# A nanobody against a betaproteobacterial PqqD family protein

A tyrosine stood out on one strand of the target, a PqqD family protein from Betaproteobacteria, offering both an aromatic ring and a hydroxyl group. The surrounding site combined largely hydrophobic strands, a glutamate and neighbouring helices.

Target sequence, possibly a single domain: MKVSIPDSVLSTELHDEGVLLNLETGEYFGLDGVGMEMWKLLRANGDVGAARAALLEQYDVAEDVLAKDLDELIAKLAERKLLVVADE

Starting nanobody: QVQLQESGGGLVQAGGSLRLSCAASGSTSRILIYGWYRQAPGKEREQVAGIIGDEPTFYADSVKGRFTISRDNDTVYLQMNSLKPEDTAVYYCAAFRLEGGLFPAIIPYWGQGTQVTVSS

The predicted pose of the binder on its target:
Amino acid sequence: MKVSIPDSVLSTELHDEGVLLNLETGEYFGLDGVGMEMWKLLRANGDVGAARAALLEQYDVAEDVLAKDLDELIAKLAERKLLVVADE
Amino acid sequence: QVQLQESGGGLVQAGGSLRLSCAASGSTSRILIYGWYRQAPGKEREQVAGIIGDEPTFYADSVKGRFTISRDNDTVYLQMNSLKPEDTAVYYCAAFRLEGGLFPAIIPYWGQGTQVTVSS
Repeated sequence: MKVSIPDSVLSTELHDEGVLLNLETGEYFGLDGVGMEMWKLLRANGDVGAARAALLEQYDVAEDVLAKDLDELIAKLAERKLLVVADE
Repeated sequence: QVQLQESGGGLVQAGGSLRLSCAASGSTSRILIYGWYRQAPGKEREQVAGIIGDEPTFYADSVKGRFTISRDNDTVYLQMNSLKPEDTAVYYCAAFRLEGGLFPAIIPYWGQGTQVTVSS
């Protein structure tokens, strides 16, 4: 599964927390440290499978728990137009 | 808890300038977003300007080029130039604090407002 981040999405980070803003919607979306790391990996690498693999190397967490959390993040971001889900 | 205190409002002639200040106190460490809003009589409150961290992110079309939002630590400013009678309103400072875990909620806090009156 591939994702992309629109050019209209701004981000900022303070003390391991972050905020995303879509300039087209004007809405803010908050992320904690883990959520911000997930977003950065999705931004850097549009392949969700590669992002999941990188997260599993960083965090001591069960793969199914991480996959669920990552899928939930992707769904919430897509709902807010903060990322776009694409077919290969 | 977060307390916001606005200052700098008043009466000014059209074409004049005012600088609003907003001092935030209390649990300010997780505040990443500030904004200025205004409400004229009989109208809904509208966002005038927004800032995330130190970066301005929003200006209403009606104020672009005339108003500037900025931040210095826990104090947020709105520089208002070339004021027009239609800028007359109560101006509110807002702070948006992150609360909670993985997907923190963004919780708004509001000041009591400061009146800006622009005479023609």

Nothing was measured at the bench: all structures and effects on binding were computed. Residues were numbered sequentially along each chain, without an antibody numbering scheme. Each candidate carried one binder mutation and was compared with the parent sequence, the best design up to that point. The starting nanobody had no reliably modelled position on the target.

## The CDR1 and CDR3 loops

The p.Leu32Met mutation in CDR1 left predicted binding about the same and was not kept. It exchanged one hydrophobic side chain for a more flexible one, but neither version docked convincingly, so their contacts could not be compared.

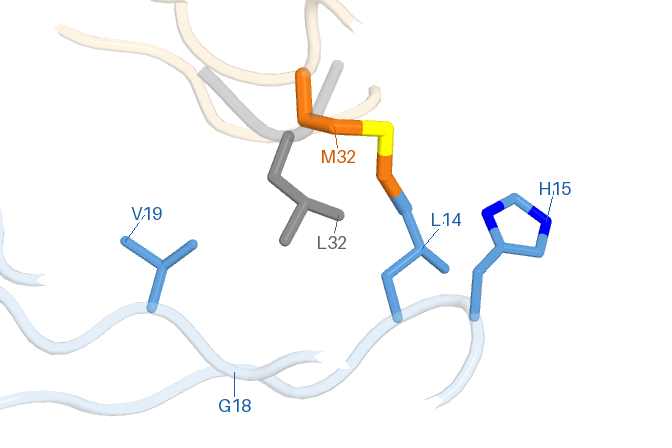
The p.Leu32Met mutation, with the old side chain in gray, the new one in orange and target Leu14, His15, Gly18 and Val19 in blue. Each close-up shows one of several predicted models, with close polar atoms joined by dashes; the discussion ignores those that don't recur across predictions.

With p.Ile33Val, also in CDR1, computed binding went down, and isoleucine stayed. Valine kept the branched shape with one carbon fewer. Both placements were uncertain, leaving the loss unexplained.

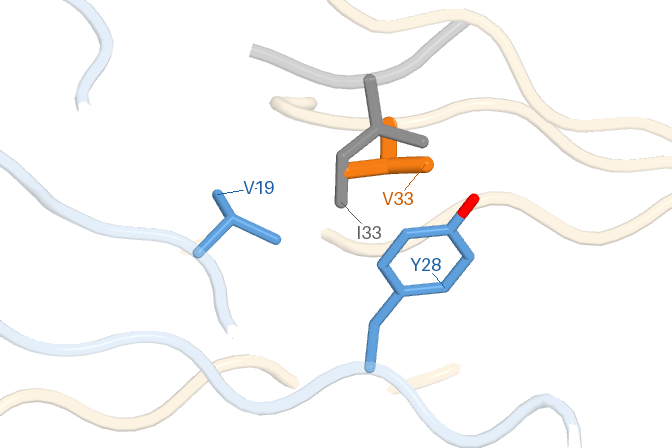
The p.Ile33Val mutation beside target Val19 and Tyr28.

The CDR3 mutation p.Leu102Asp gave a poorer predicted binder and was dropped. Replacing a hydrophobic group with a negative charge may have been unfavorable, although no trustworthy complex was available to show why.

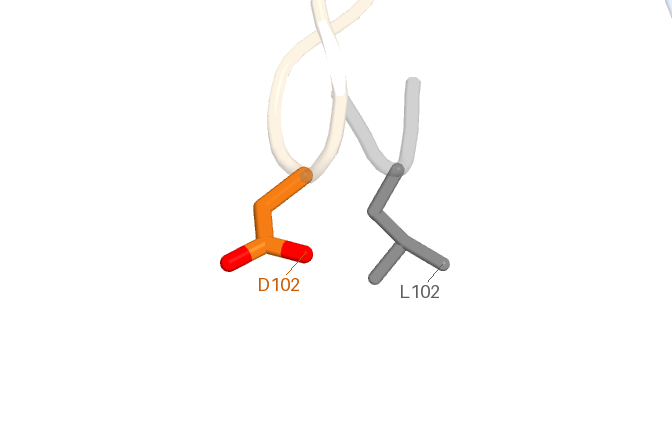
The p.Leu102Asp mutation, with the old binder overlaid on the new pose and no target residue near enough to draw.

For p.Ile33Phe in CDR1, predicted binding was weaker, and the parent sequence stood. A bulky ring thus served no better than a shortened side chain, but the binding arrangement remained too doubtful to interpret.

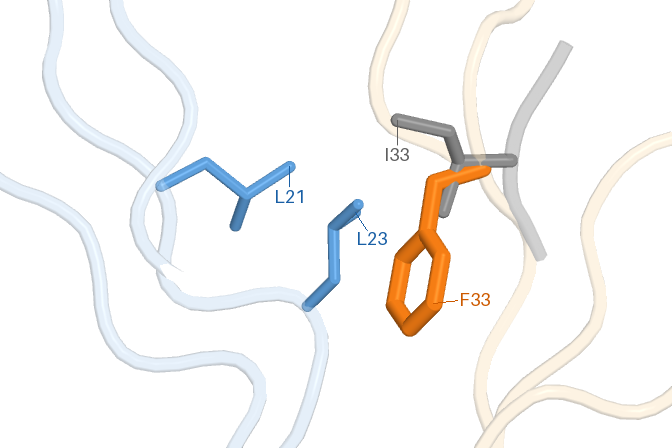
The p.Ile33Phe mutation near target Leu21 and Leu23, with the old binder overlaid on the new pose.

The p.Phe103Leu candidate, altered in CDR3, was a poorer predicted binder and was discarded. Leucine preserved hydrophobicity while giving up the flat aromatic surface. Without a settled orientation, no particular contact could be blamed.

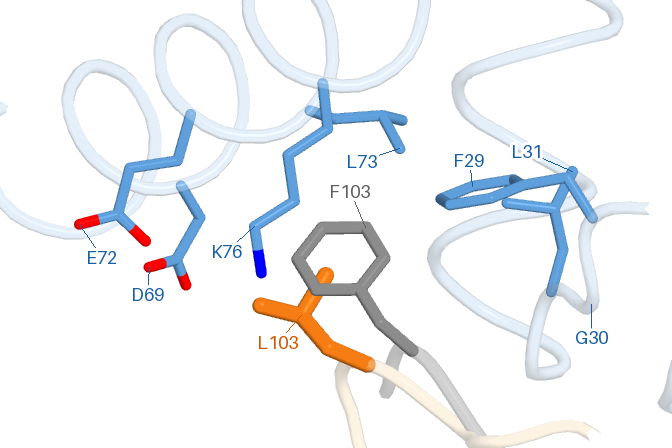
The p.Phe103Leu mutation among target residues including Phe29, Leu31, Leu73 and Lys76.

With p.Pro104Ser in CDR3, predicted binding was far stronger, and this candidate became the parent sequence. The nanobody now had a well-defined position, with the Ser104 backbone hydrogen-bonded to the backbone of target Gly30. Proline lacks an amide hydrogen and restricts the chain, so its removal probably let the loop pair with the target strand. The serine hydroxyl had no evident role.

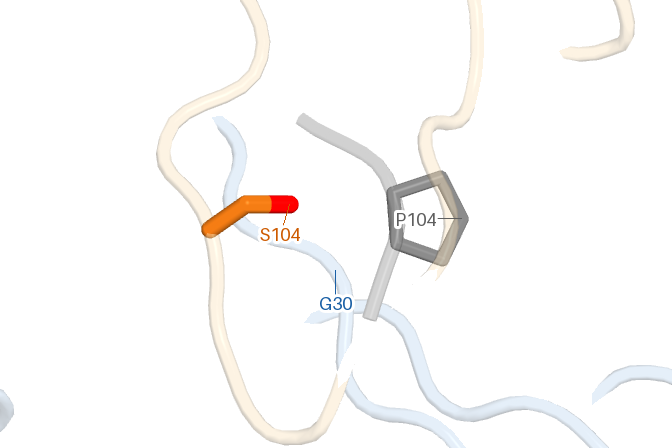
The p.Pro104Ser mutation beside target Gly30, with the old binder overlaid on the new pose.

## CDR2 and CDR3 across the strands and helices

In CDR2, p.Pro56Thr made little difference to computed binding and was not adopted. Proline had no persistent target contact, and threonine only grazed target Thr12, suggesting a peripheral position. Elsewhere, binder Ile52 gained packing against target Tyr28, while framework Gln47 lost its contact with target Leu21.

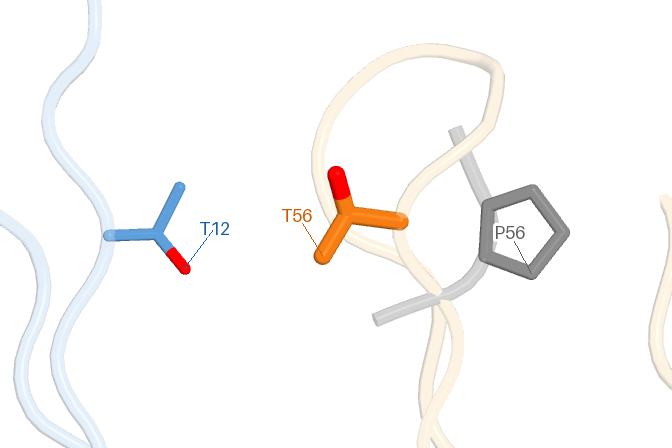
The p.Pro56Thr mutation next to target Thr12.

After p.Phe103Trp in CDR3, computed binding went down sharply, so phenylalanine was retained. Its ring had nestled among target Phe29, Leu31, Leu73, Leu77 and Leu82, and against Lys76 and Arg80. With tryptophan, the complex could no longer be placed reliably. Since the smaller leucine had also fared worse, this largely hydrophobic pocket seemed to favor the size and shape of phenylalanine.

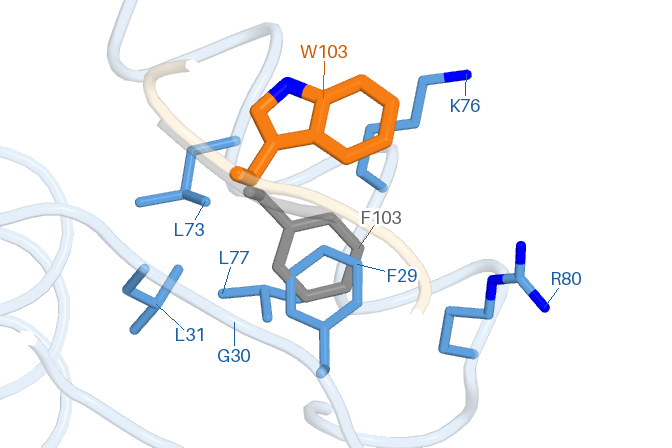
The p.Phe103Trp mutation with target Phe29, Gly30, Leu31, Leu73, Lys76, Leu77 and Arg80.

The p.Ala105Thr candidate, changed in CDR3, matched the parent sequence in predicted binding and did not replace it. Both side chains rested against target Phe29, and threonine added a hydrogen bond to target Arg80. That bond may have merely replaced similar bonds to water.

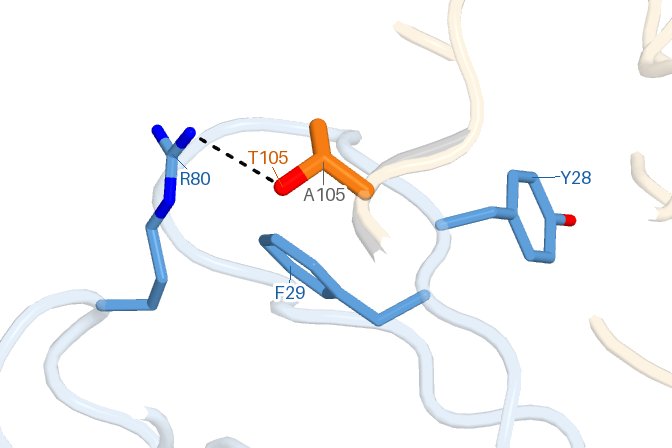
The p.Ala105Thr mutation near target Tyr28, Phe29 and Arg80.

## Around target Glu17

Introducing p.Leu32Arg into CDR1 made predicted binding stronger, and the mutation was carried forward. Arginine maintained leucine's packing against target Leu14 and added a salt bridge to target Glu17. A long carbon chain ending in a positive charge appeared to suit both neighbours, consistent with uncharged methionine having brought no gain. Binder Leu98 also came against Glu17, while binder Gln47 lost contact with target Leu21.

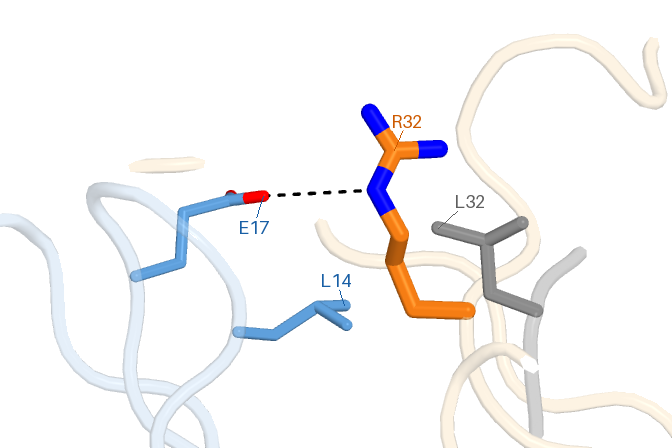
The p.Leu32Arg mutation with target Leu14 and Glu17.

The CDR1 mutation p.Arg30Tyr produced a much poorer predicted binder and was set aside. Binder Arg30 had formed its own salt bridge to target Glu17, whereas tyrosine made no lasting target contact. Binder Leu98 also lost its packing on Glu17. Removing the positive charge was the likely cause.

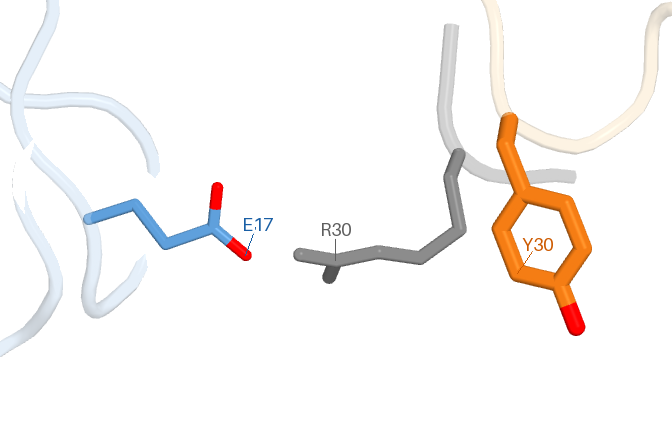
The p.Arg30Tyr mutation and target Glu17.

With p.Leu98Lys in CDR3, computed binding went down, and leucine remained. Leucine had leaned on target Glu17. Lysine did so too, formed a salt bridge with it, touched target Gly30 and hydrogen-bonded to the target Leu31 backbone. However, binder Arg30 lost its bridge to Glu17, binder Arg32 left target Leu14, and binder Gln47 shifted its packing from target Tyr28 to Leu21. The added charge seemed to compete for a glutamate that already had partners.

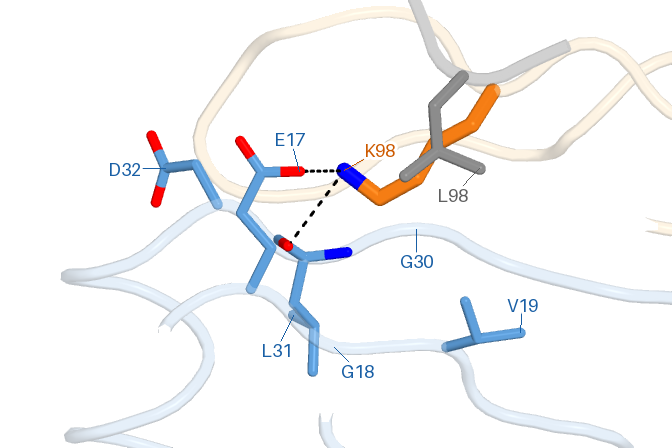
The p.Leu98Lys mutation among target residues including Glu17, Gly30 and Leu31.

## Target Tyr28 and the adjoining surfaces

The p.Ile106Pro candidate, mutated in CDR3, was a better predicted binder and became the parent sequence. Isoleucine had packed against target Tyr28, Phe29 and Gly30 and shared a backbone hydrogen bond with Tyr28. Proline kept only the Tyr28 packing, while binder Ile52 gained contact with the same tyrosine. The contacts did not readily explain the improvement; proline may have stiffened the loop in a suitable shape.

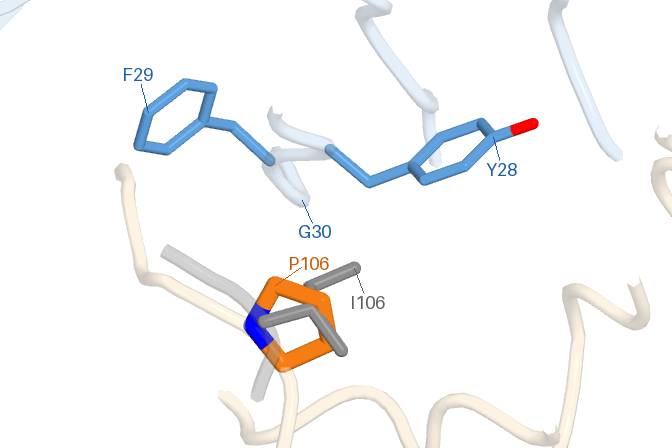
The p.Ile106Pro mutation alongside target Tyr28, Phe29 and Gly30.

For p.Ile33Leu in CDR1, predicted binding was far weaker, and the mutation was rejected. Both isomers packed against target Val19 and Tyr28, yet binder Arg30 and Arg32 lost their salt bridges to target Glu17, and binder Gln47 lost its packing on Tyr28. Given the earlier valine and phenylalanine results, isoleucine's particular size and branching may have helped position CDR1.

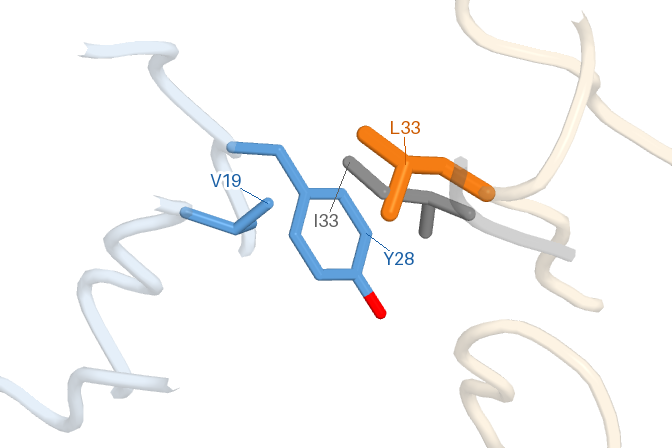
The p.Ile33Leu mutation against target Val19 and Tyr28.

Computed binding with p.Leu102Met in CDR3 was essentially unchanged, and the parent sequence was kept. Both residues hydrogen-bonded through their backbone to the backbone and side chain of target Asp32. Leucine packed against target Val34, Gly35, Met38 and Asp69; methionine retained Met38 and Asp69 and reached Leu73 instead of the others. This helical patch apparently accepted either hydrophobic shape, whereas the aspartate tried earlier might have been repelled by its acidic residues.

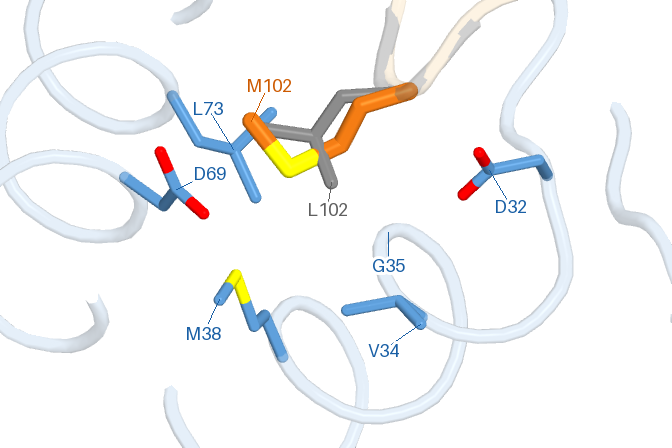
The p.Leu102Met mutation with target Asp32, Val34, Gly35, Met38, Asp69 and Leu73.

When p.Leu98Lys was tried in CDR3 of the Pro106-containing parent sequence, computed binding went down steeply, and it was not retained. Leucine had packed against target Glu17 and Val19. Lysine gave up Val19 and repeated its earlier contacts with target Glu17, Gly30 and Leu31, while binder Tyr37 gained a hydrogen bond to the target Gly26 backbone. Both CDR1 arginines lost their bridges to Glu17, and binder Ile52 left target Leu14. Competition for the glutamate again seemed likely.

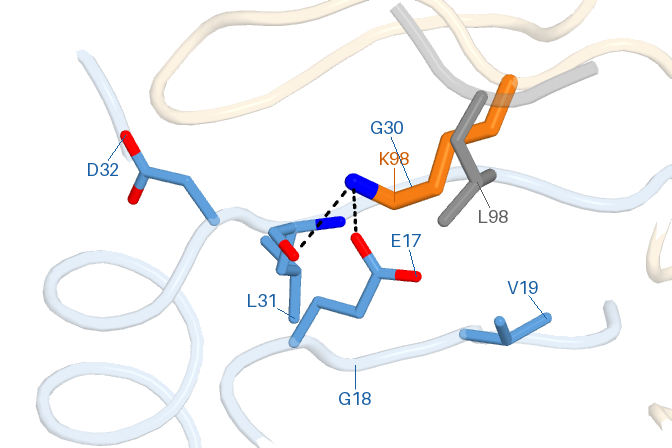
The p.Leu98Lys mutation near target Glu17, Val19, Gly30 and Leu31.

## The interface as a whole

The best design combined p.Leu32Arg, p.Pro104Ser and p.Ile106Pro. It had a confidently modelled interface and far stronger predicted binding than the starting nanobody.

Final sequence: QVQLQESGGGLVQAGGSLRLSCAASGSTSRIRIYGWYRQAPGKEREQVAGIIGDEPTFYADSVKGRFTISRDNDTVYLQMNSLKPEDTAVYYCAAFRLEGGLFSAPIPYWGQGTQVTVSS

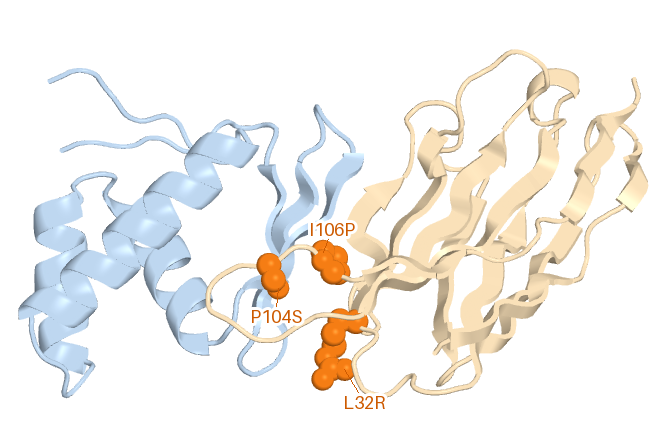
The final complex, with the target in pale blue, the binder in pale orange and the mutated side chains as orange spheres.

The predictions favored a CDR3 whose backbone paired with the target, through Gly101 and Leu102 at target Asp32 and through Ser104 at target Gly30. They also favored phenylalanine at binder position 103 for the pocket between strand and helix, and leucine or methionine at 102 against the helices.

On the strands, the preferred arrangement placed binder Arg30 and Arg32 at target Glu17, with uncharged Leu98 alongside. Target Tyr28 was surrounded by binder Ile33, Gln47, Ile52, Phe96 and Pro106, with Gln47 also supplying a hydrogen bond. Binder Phe58 covered target Leu21 and Leu23, although positions 47, 52, 58 and 96 were never varied.

The predictions argued against proline at binder position 104, aspartate at 102, leucine or tryptophan at 103, any tested replacement of Ile33, removal of the charge at 30, and lysine at 98. New polar contacts were best avoided when they displaced the arginines already holding target Glu17.